The target is an NAD(+)--protein-arginine ADP-ribosyltransferase from Didymodactylos carnosus, or possibly one domain of it: MQKGSVPVKGRSYRGVKITTADLRAYRWALKSKAVISTKTFCSTSVDRHVAERFAGASHPHADKQSVLIIFNFSQICNTAIDLRRLSHDLPCLSEYENEAEILVLPLSIFQVKSTEENSGKIVIELENIPMQ

The starting design is a minibinder of 70 residues: RILIIFDDDDIIILFIERDKGDDNTVVVTMKKINKDDDDGGVVEEDKFRLKVNTKNETEIFRAVLKYVLQ

The site centres on a target strand running from Val35 to Thr38, followed by Lys39. On one side lies a helix bearing Ala21, Asp22, Ala25, Tyr26 and Trp28, and on the other, loops present the nonpolar Leu107, Ile109, Ile129 and Met131. The binder's first strand pairs with the target strand through backbone hydrogen bonds, its second strand faces the target helix, and its own helix lies against the loops.

All structures and effects on binding described here are computed predictions, not laboratory measurements. Each candidate is made from, and compared with, the best design so far, called the parent.

The first candidate carries L3Q, in the binder's first strand, where Leu3 rests against the target's Val35 and Ile36. It underperforms the parent by a wide margin in silico. No reliable bound arrangement emerges, so there are no new contacts to inspect. Glutamine is close to leucine in size but ends in a polar amide, which is probably costly to bury against these nonpolar residues.

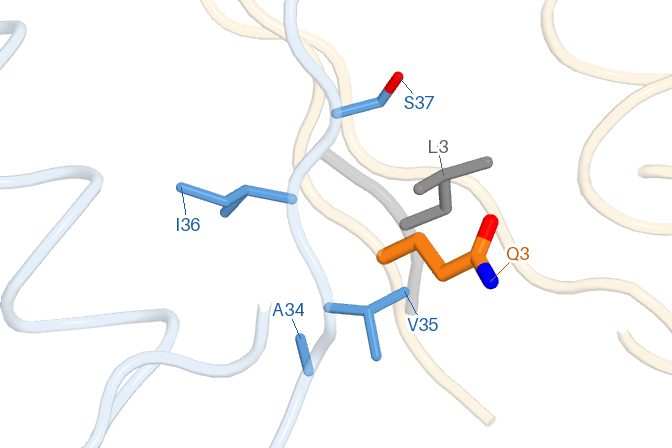
L3Q is shown beside target Ala34, Val35, Ile36 and Ser37, with the old side chain in gray, the new one in orange and target residues in blue. Dashes in these pictures mark polar contacts in a single prediction; a bond that most other predictions lack is treated as absent in the text.

Next door, the binder's Ile2 touches target Trp28 and Ala34 and pairs its backbone with Val35. The edit I2L moves the side chain's branch point outward by one carbon. This candidate underperforms in silico. Leu2 keeps the same partners, while elsewhere binder Phe15 loses target Trp28 and binder Lys66 gains target Leu107. The altered shape may disturb the packing around Trp28, though the contacts offer no clear explanation.

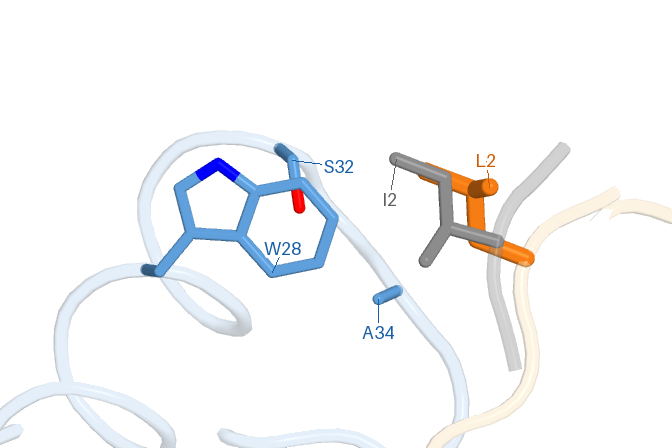
I2L is shown with Trp28, Ser32 and Ala34 of the target.

N53K puts a positive charge in a binder loop, where Asn53 has no lasting contact with the target. The candidate comes out level with the parent in silico. Lys53 finds no steady partner either, which likely explains why the charge matters so little. An edit that merely ties is not carried forward.

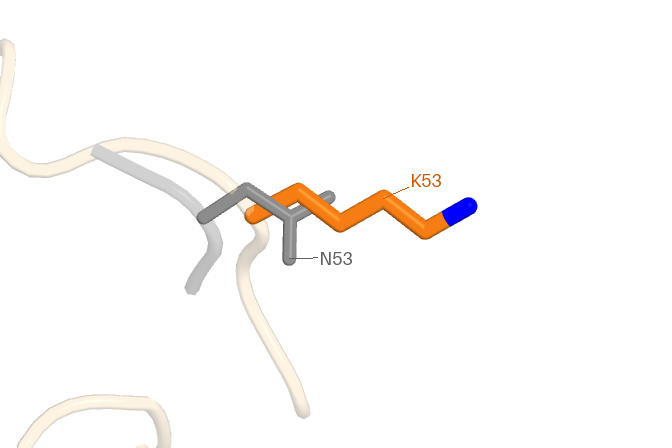
N53K is shown in its loop, with no target residue near enough to draw.

In the binder's second strand, F15V replaces an aromatic ring that leans on target Trp28 with a small branched side chain. In silico, performance is essentially unchanged. Val15 no longer reaches the target, and binder Ile13 also loses touch with Trp28. These contacts appear dispensable, perhaps because the binder's Ile2 and Ile4 still cover the tryptophan.

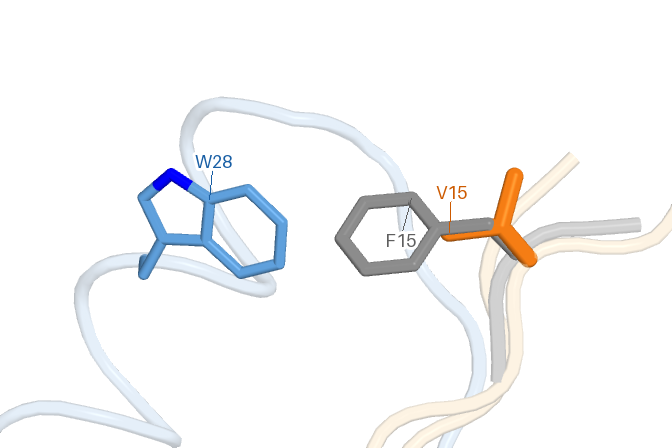
F15V is shown opposite the target's Trp28.

Arg62, in the binder's helix, lies against target Met131, and R62L exchanges it for a shorter, uncharged residue. The result underperforms severely in silico, and the binder can no longer be placed on the target with confidence. Leucine might seem a natural partner for methionine, but arginine's reach or its polar tip may supply something that a compact hydrocarbon cannot.

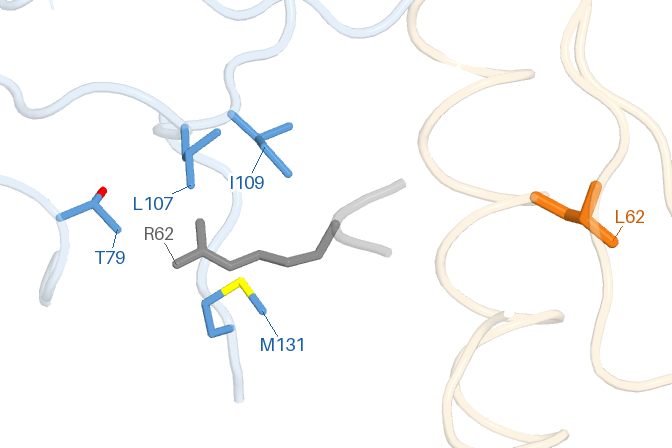
The R62L variant is laid onto the parent's pose, near target Thr79, Leu107, Ile109 and Met131.

One helical turn along, L65E introduces an acid where the binder's Leu65 meets target Ser37, Leu107 and Ile109. This candidate roughly matches the parent in silico. Glu65 gives up Ile109 but stays against Leu107 and forms a hydrogen bond to Ser37. The polar interaction plausibly offsets the lost nonpolar packing, since this patch of the target offers both kinds of chemistry.

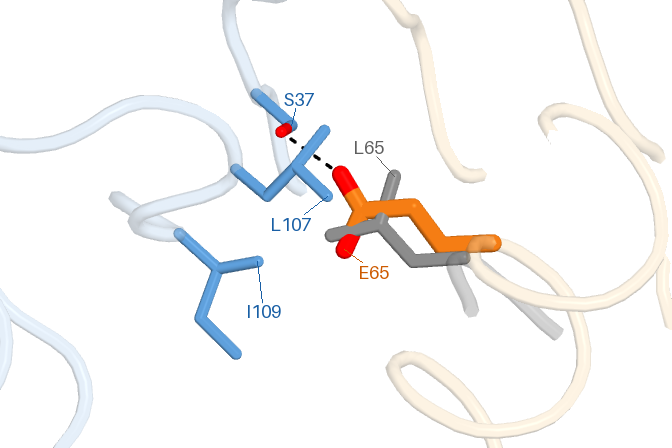
L65E is shown among the target's Ser37, Leu107 and Ile109.

I11V trims a methyl group from Ile11, a second-strand binder residue that sits on Ala21 and Ala25 of the target helix. The edit makes no appreciable difference in silico. Val11 retains only Ala21, and binder Thr58 parts from target Ile129. A slightly smaller residue with the same branching seems to fit well enough here.

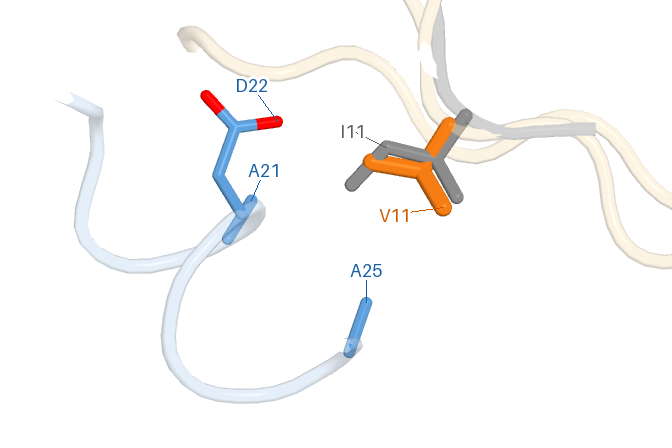
I11V is shown next to target Ala21, Asp22 and Ala25.

Further along that strand, the binder's Ile13 contacts target Trp28, and I13E makes it acidic. The candidate heavily underperforms the parent in silico. Glu13 only grazes Trp28, binder Ile4 and Phe15 both lose that residue, and binder Thr58 loses target Ile129. F15V removes the Ile13 contact without penalty, so the likelier problem here is a charge that unsettles the wider nonpolar cluster around the tryptophan.

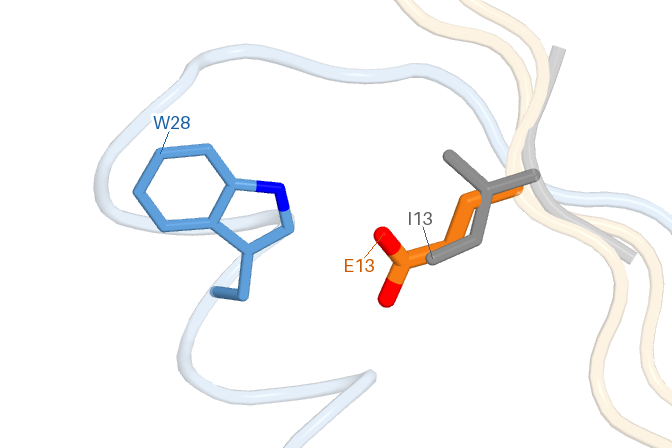
I13E is shown alongside Trp28 of the target.

The binder's Phe6 ends its first strand, with its ring among target Asp22, Ala25, Tyr26 and Ile36 and its backbone hydrogen-bonded to Ser37 and Lys39. F6S substitutes a small polar side chain. In silico it underperforms drastically, yielding no trustworthy model of the complex. Serine could in principle make the same backbone bonds, which suggests that the ring's fit between the target's helix and strand is what matters.

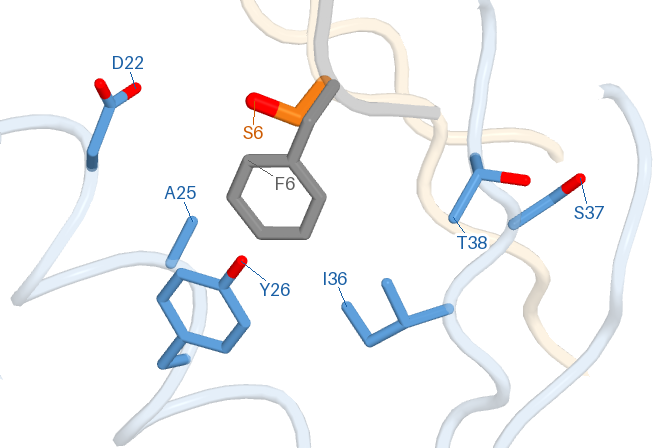
F6S is shown with target Asp22, Ala25, Tyr26, Ile36, Ser37 and Thr38.

K35L alters a binder loop in which Lys35 forms a salt bridge with target Asp22. This edit underperforms in silico. Leu35 settles against target Ala21, while binder Ile11 loses Ala21 and Ala25 and binder Asp7 loses its packing against target Lys39. The charge pair probably helps position this end of the binder, a job that a nonpolar contact does not take over.

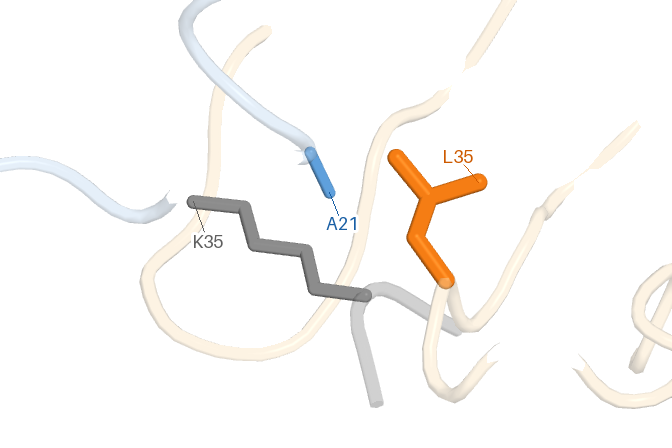
K35L is shown near target Ala21, with the parent laid onto the new pose.

Back at the binder's Ile11, which covers target Ala21 and Ala25, I11Y installs a large aromatic side chain. The candidate underperforms the parent sharply in silico. Tyr11 touches only Ala25, and the backbone hydrogen bond between binder Phe6 and target Lys39 disappears. Given that valine is tolerated, a reasonable inference is that space against the helix is limited and the ring pries at the neighbouring strand pairing.

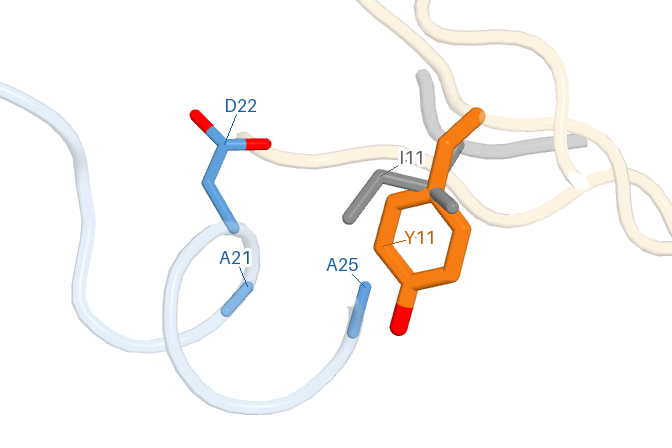
I11Y is shown facing the target's Ala21, Asp22 and Ala25.

F61D places a short acidic residue in the binder's helix, where Phe61 rests on target Val35. This candidate outperforms the parent in silico. Asp61 itself just brushes target Val35 and Ile109, but the binder's first strand picks up contacts, Arg1 with target Val35 and Ile5 with target Thr38. Removing the bulky ring may let that strand seat more closely, so the benefit need not come from the charge. F61D is carried forward in the new parent.

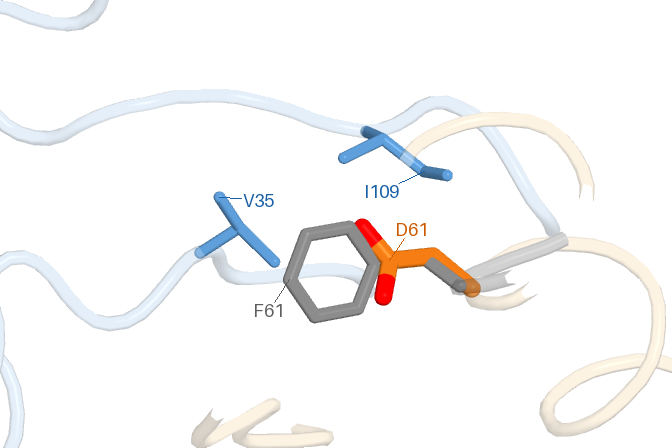
F61D is shown beside target Val35 and Ile109.

On this background, F6Y adds a hydroxyl to the binder ring that nestles among target Asp22, Ala25, Tyr26 and Ile36. It underperforms by a large margin in silico, and the prediction settles on no dependable pose. The pocket probably has no room or no hydrogen-bonding partner for the extra oxygen. Together with F6S, this points to a close requirement for both the size and the nonpolar character of phenylalanine.

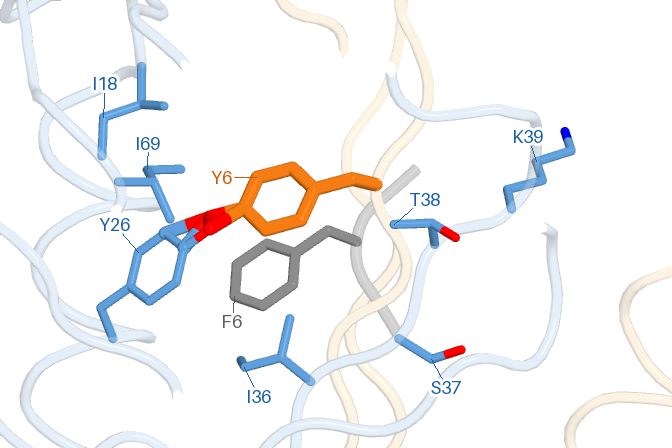
F6Y is shown with the target's Ile18, Tyr26, Ile36, Ser37, Thr38, Lys39 and Ile69.

G21N gives a side chain to the binder's Gly21, a loop residue with no stable target contact. Candidate and parent perform alike in silico. Asn21 also stays clear of the interface, and asparagine can adopt many of the backbone conformations that glycine takes in turns, which may make the swap easy to absorb.

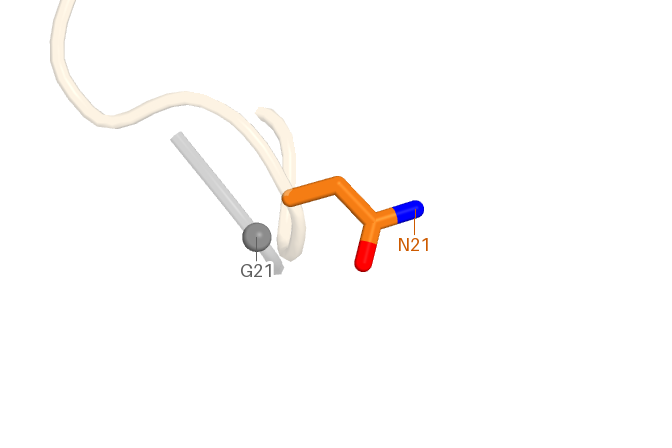
G21N is shown on the binder, with no target residue within drawing range.

I2P brings proline to the start of the binder's first strand, where Ile2 meets target Trp28 and Ala34 and bonds through its backbone to Val35. The candidate holds even with the parent in silico. Pro2 preserves all of these interactions. Proline lacks a backbone NH and often disrupts strands, but its carbonyl can still accept a hydrogen bond, which may suffice at a strand's end. The contacts do not reveal why proline is tolerated when leucine, on the earlier parent, is not.

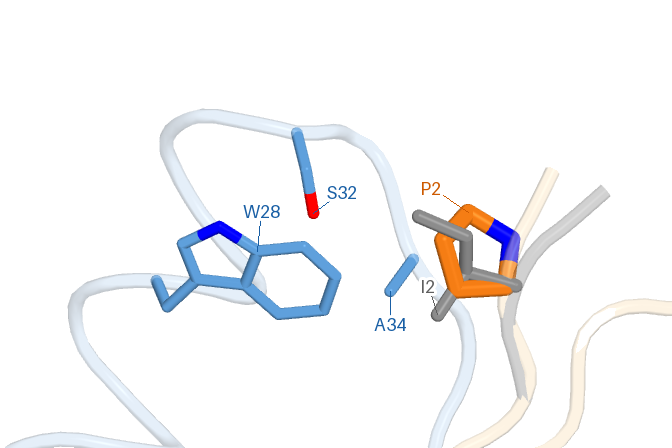
I2P is shown near target Trp28, Ser32 and Ala34.

In the current parent, the binder's Lys35 touches target Ala21 and keeps its salt bridge to Asp22. K35Y replaces it with an aromatic residue, and the result underperforms in silico. Tyr35 lies against target Thr19 and Ala21 and leaves Asp22 behind. Leucine and tyrosine both find new packing yet both fall short, strengthening the inference that the charge pair is this position's real contribution.

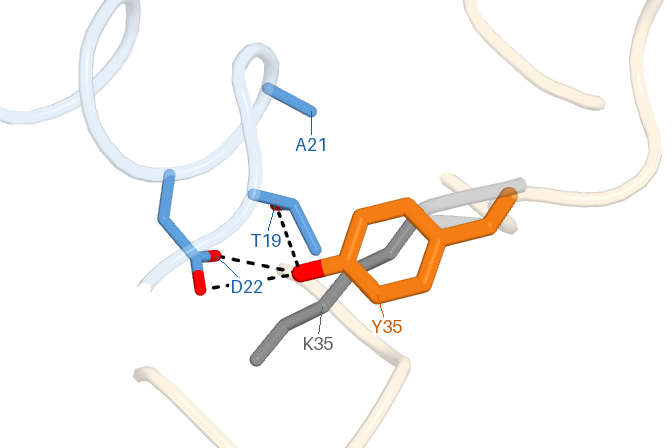
K35Y is shown with Thr19, Ala21 and Asp22 of the target.

I5Y enlarges a first-strand binder residue, Ile5, that contacts target Thr38. In silico, the outcome is about a tie. Tyr5 spans target Ser37, Thr38 and Lys39. Binder Phe6 gains Thr38, binder Thr58 gains Ile109, and binder Asp8 forms a salt bridge to Lys39. Meanwhile, binder Asp7 stops packing against Lys39, and binder Leu65 loses Ser37 and Ile109. The gains and losses seem to cancel, a reminder to look beyond the edited residue.

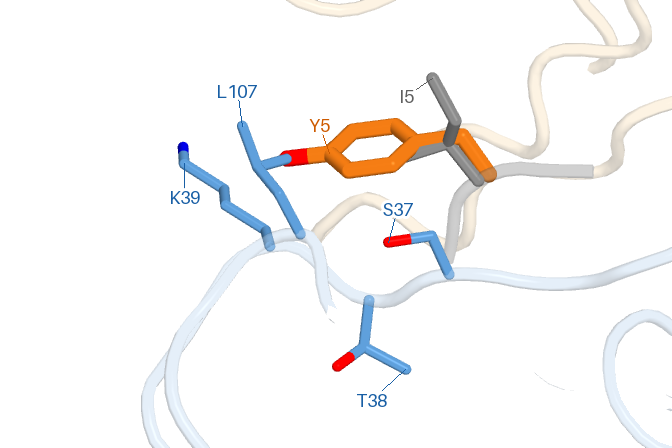
I5Y is shown beside target Ser37, Thr38, Lys39 and Leu107.

Near the end of the binder's helix, Leu69 touches target Lys39 and Leu107, and L69I swaps it for its isomer. The candidate is on a par with the parent in silico. Ile69 keeps the same partners, suggesting that this edge of the interface is fairly indifferent to where the side chain branches.

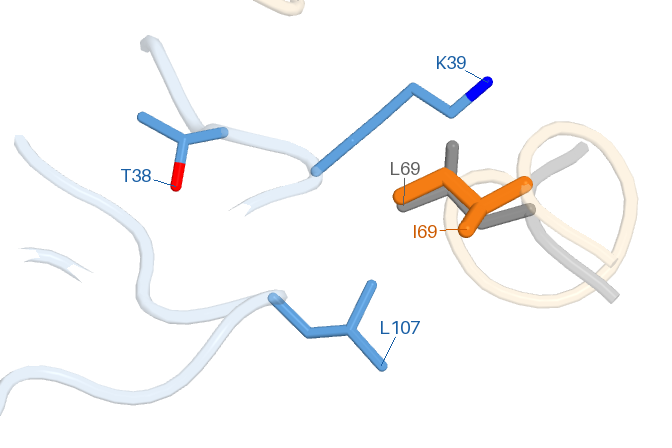
L69I is shown next to the target's Thr38, Lys39 and Leu107.

L65M puts a longer, unbranched side chain where the binder's Leu65 contacts target Ser37, Leu107 and Ile109. In silico, it outperforms the parent. Met65 retains those partners, while binder Thr58 and Asp61 now pack against target Ile109 and binder Leu69 releases Leu107. Flexible methionine may let the helix settle toward Ile109, the residue that glutamate at this position gives up. The edit is kept.

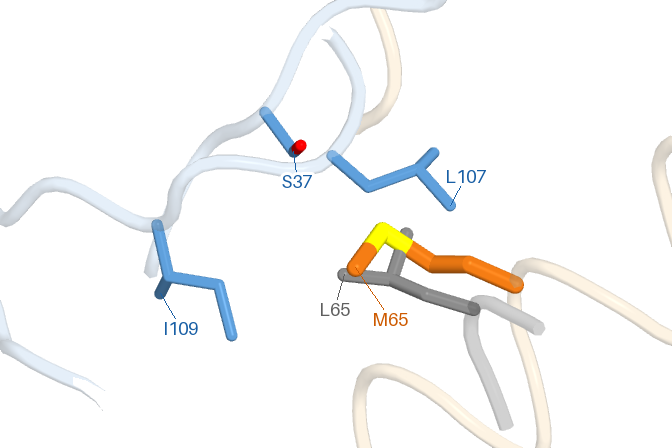
L65M is shown among target Ser37, Leu107 and Ile109.

The best design overall combines F61D and L65M: RILIIFDDDDIIILFIERDKGDDNTVVVTMKKINKDDDDGGVVEEDKFRLKVNTKNETEIDRAVMKYVLQ

It far outperforms the starting design in silico, and its interface is predicted with confidence. In this model the strand pairing is intact, binder Arg62 donates a hydrogen bond to the backbone of target Leu107, and binder Lys66 lies against that same leucine.

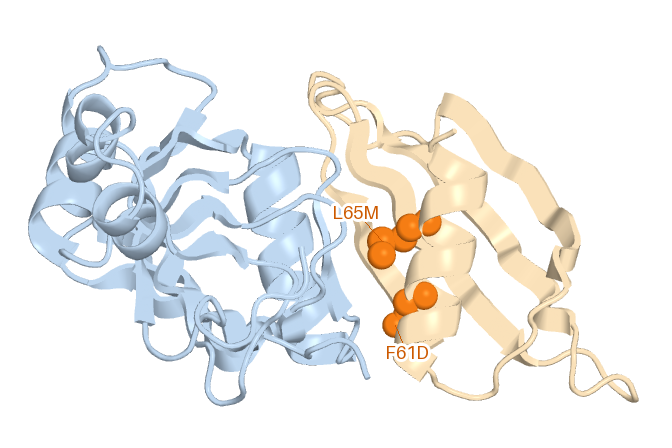
The whole final complex is shown with the target in pale blue, the binder in pale orange and the side chains from F61D and L65M as orange spheres.

Against this target, the predictions favor a binder strand that pairs with the backbone of Val35, Ser37 and Lys39 and carries well-fitted nonpolar side chains. Binder Leu3 covers target Val35 and Ile36, Ile2 and Ile4 meet target Trp28, and Phe6 occupies the pocket between helix and strand. Around this core, they favor a compact branched residue at binder position 11, a nonpolar one at 13, and a lysine at 35 to pair with target Asp22. On the binder's helix, they prefer the small aspartate to phenylalanine at 61, arginine to leucine at 62, and methionine at 65 against target Leu107 and Ile109.

The edits to avoid, as modelled, are a polar residue at binder position 3, a smaller or hydroxyl-bearing one at 6, bulk at 11, an acid at 13, leucine at 2, and loss of the long basic side chain at 35 or 62. Binder positions 5, 15, 21, 53 and 69 each accept the one substitution tried, with little change in predicted binding.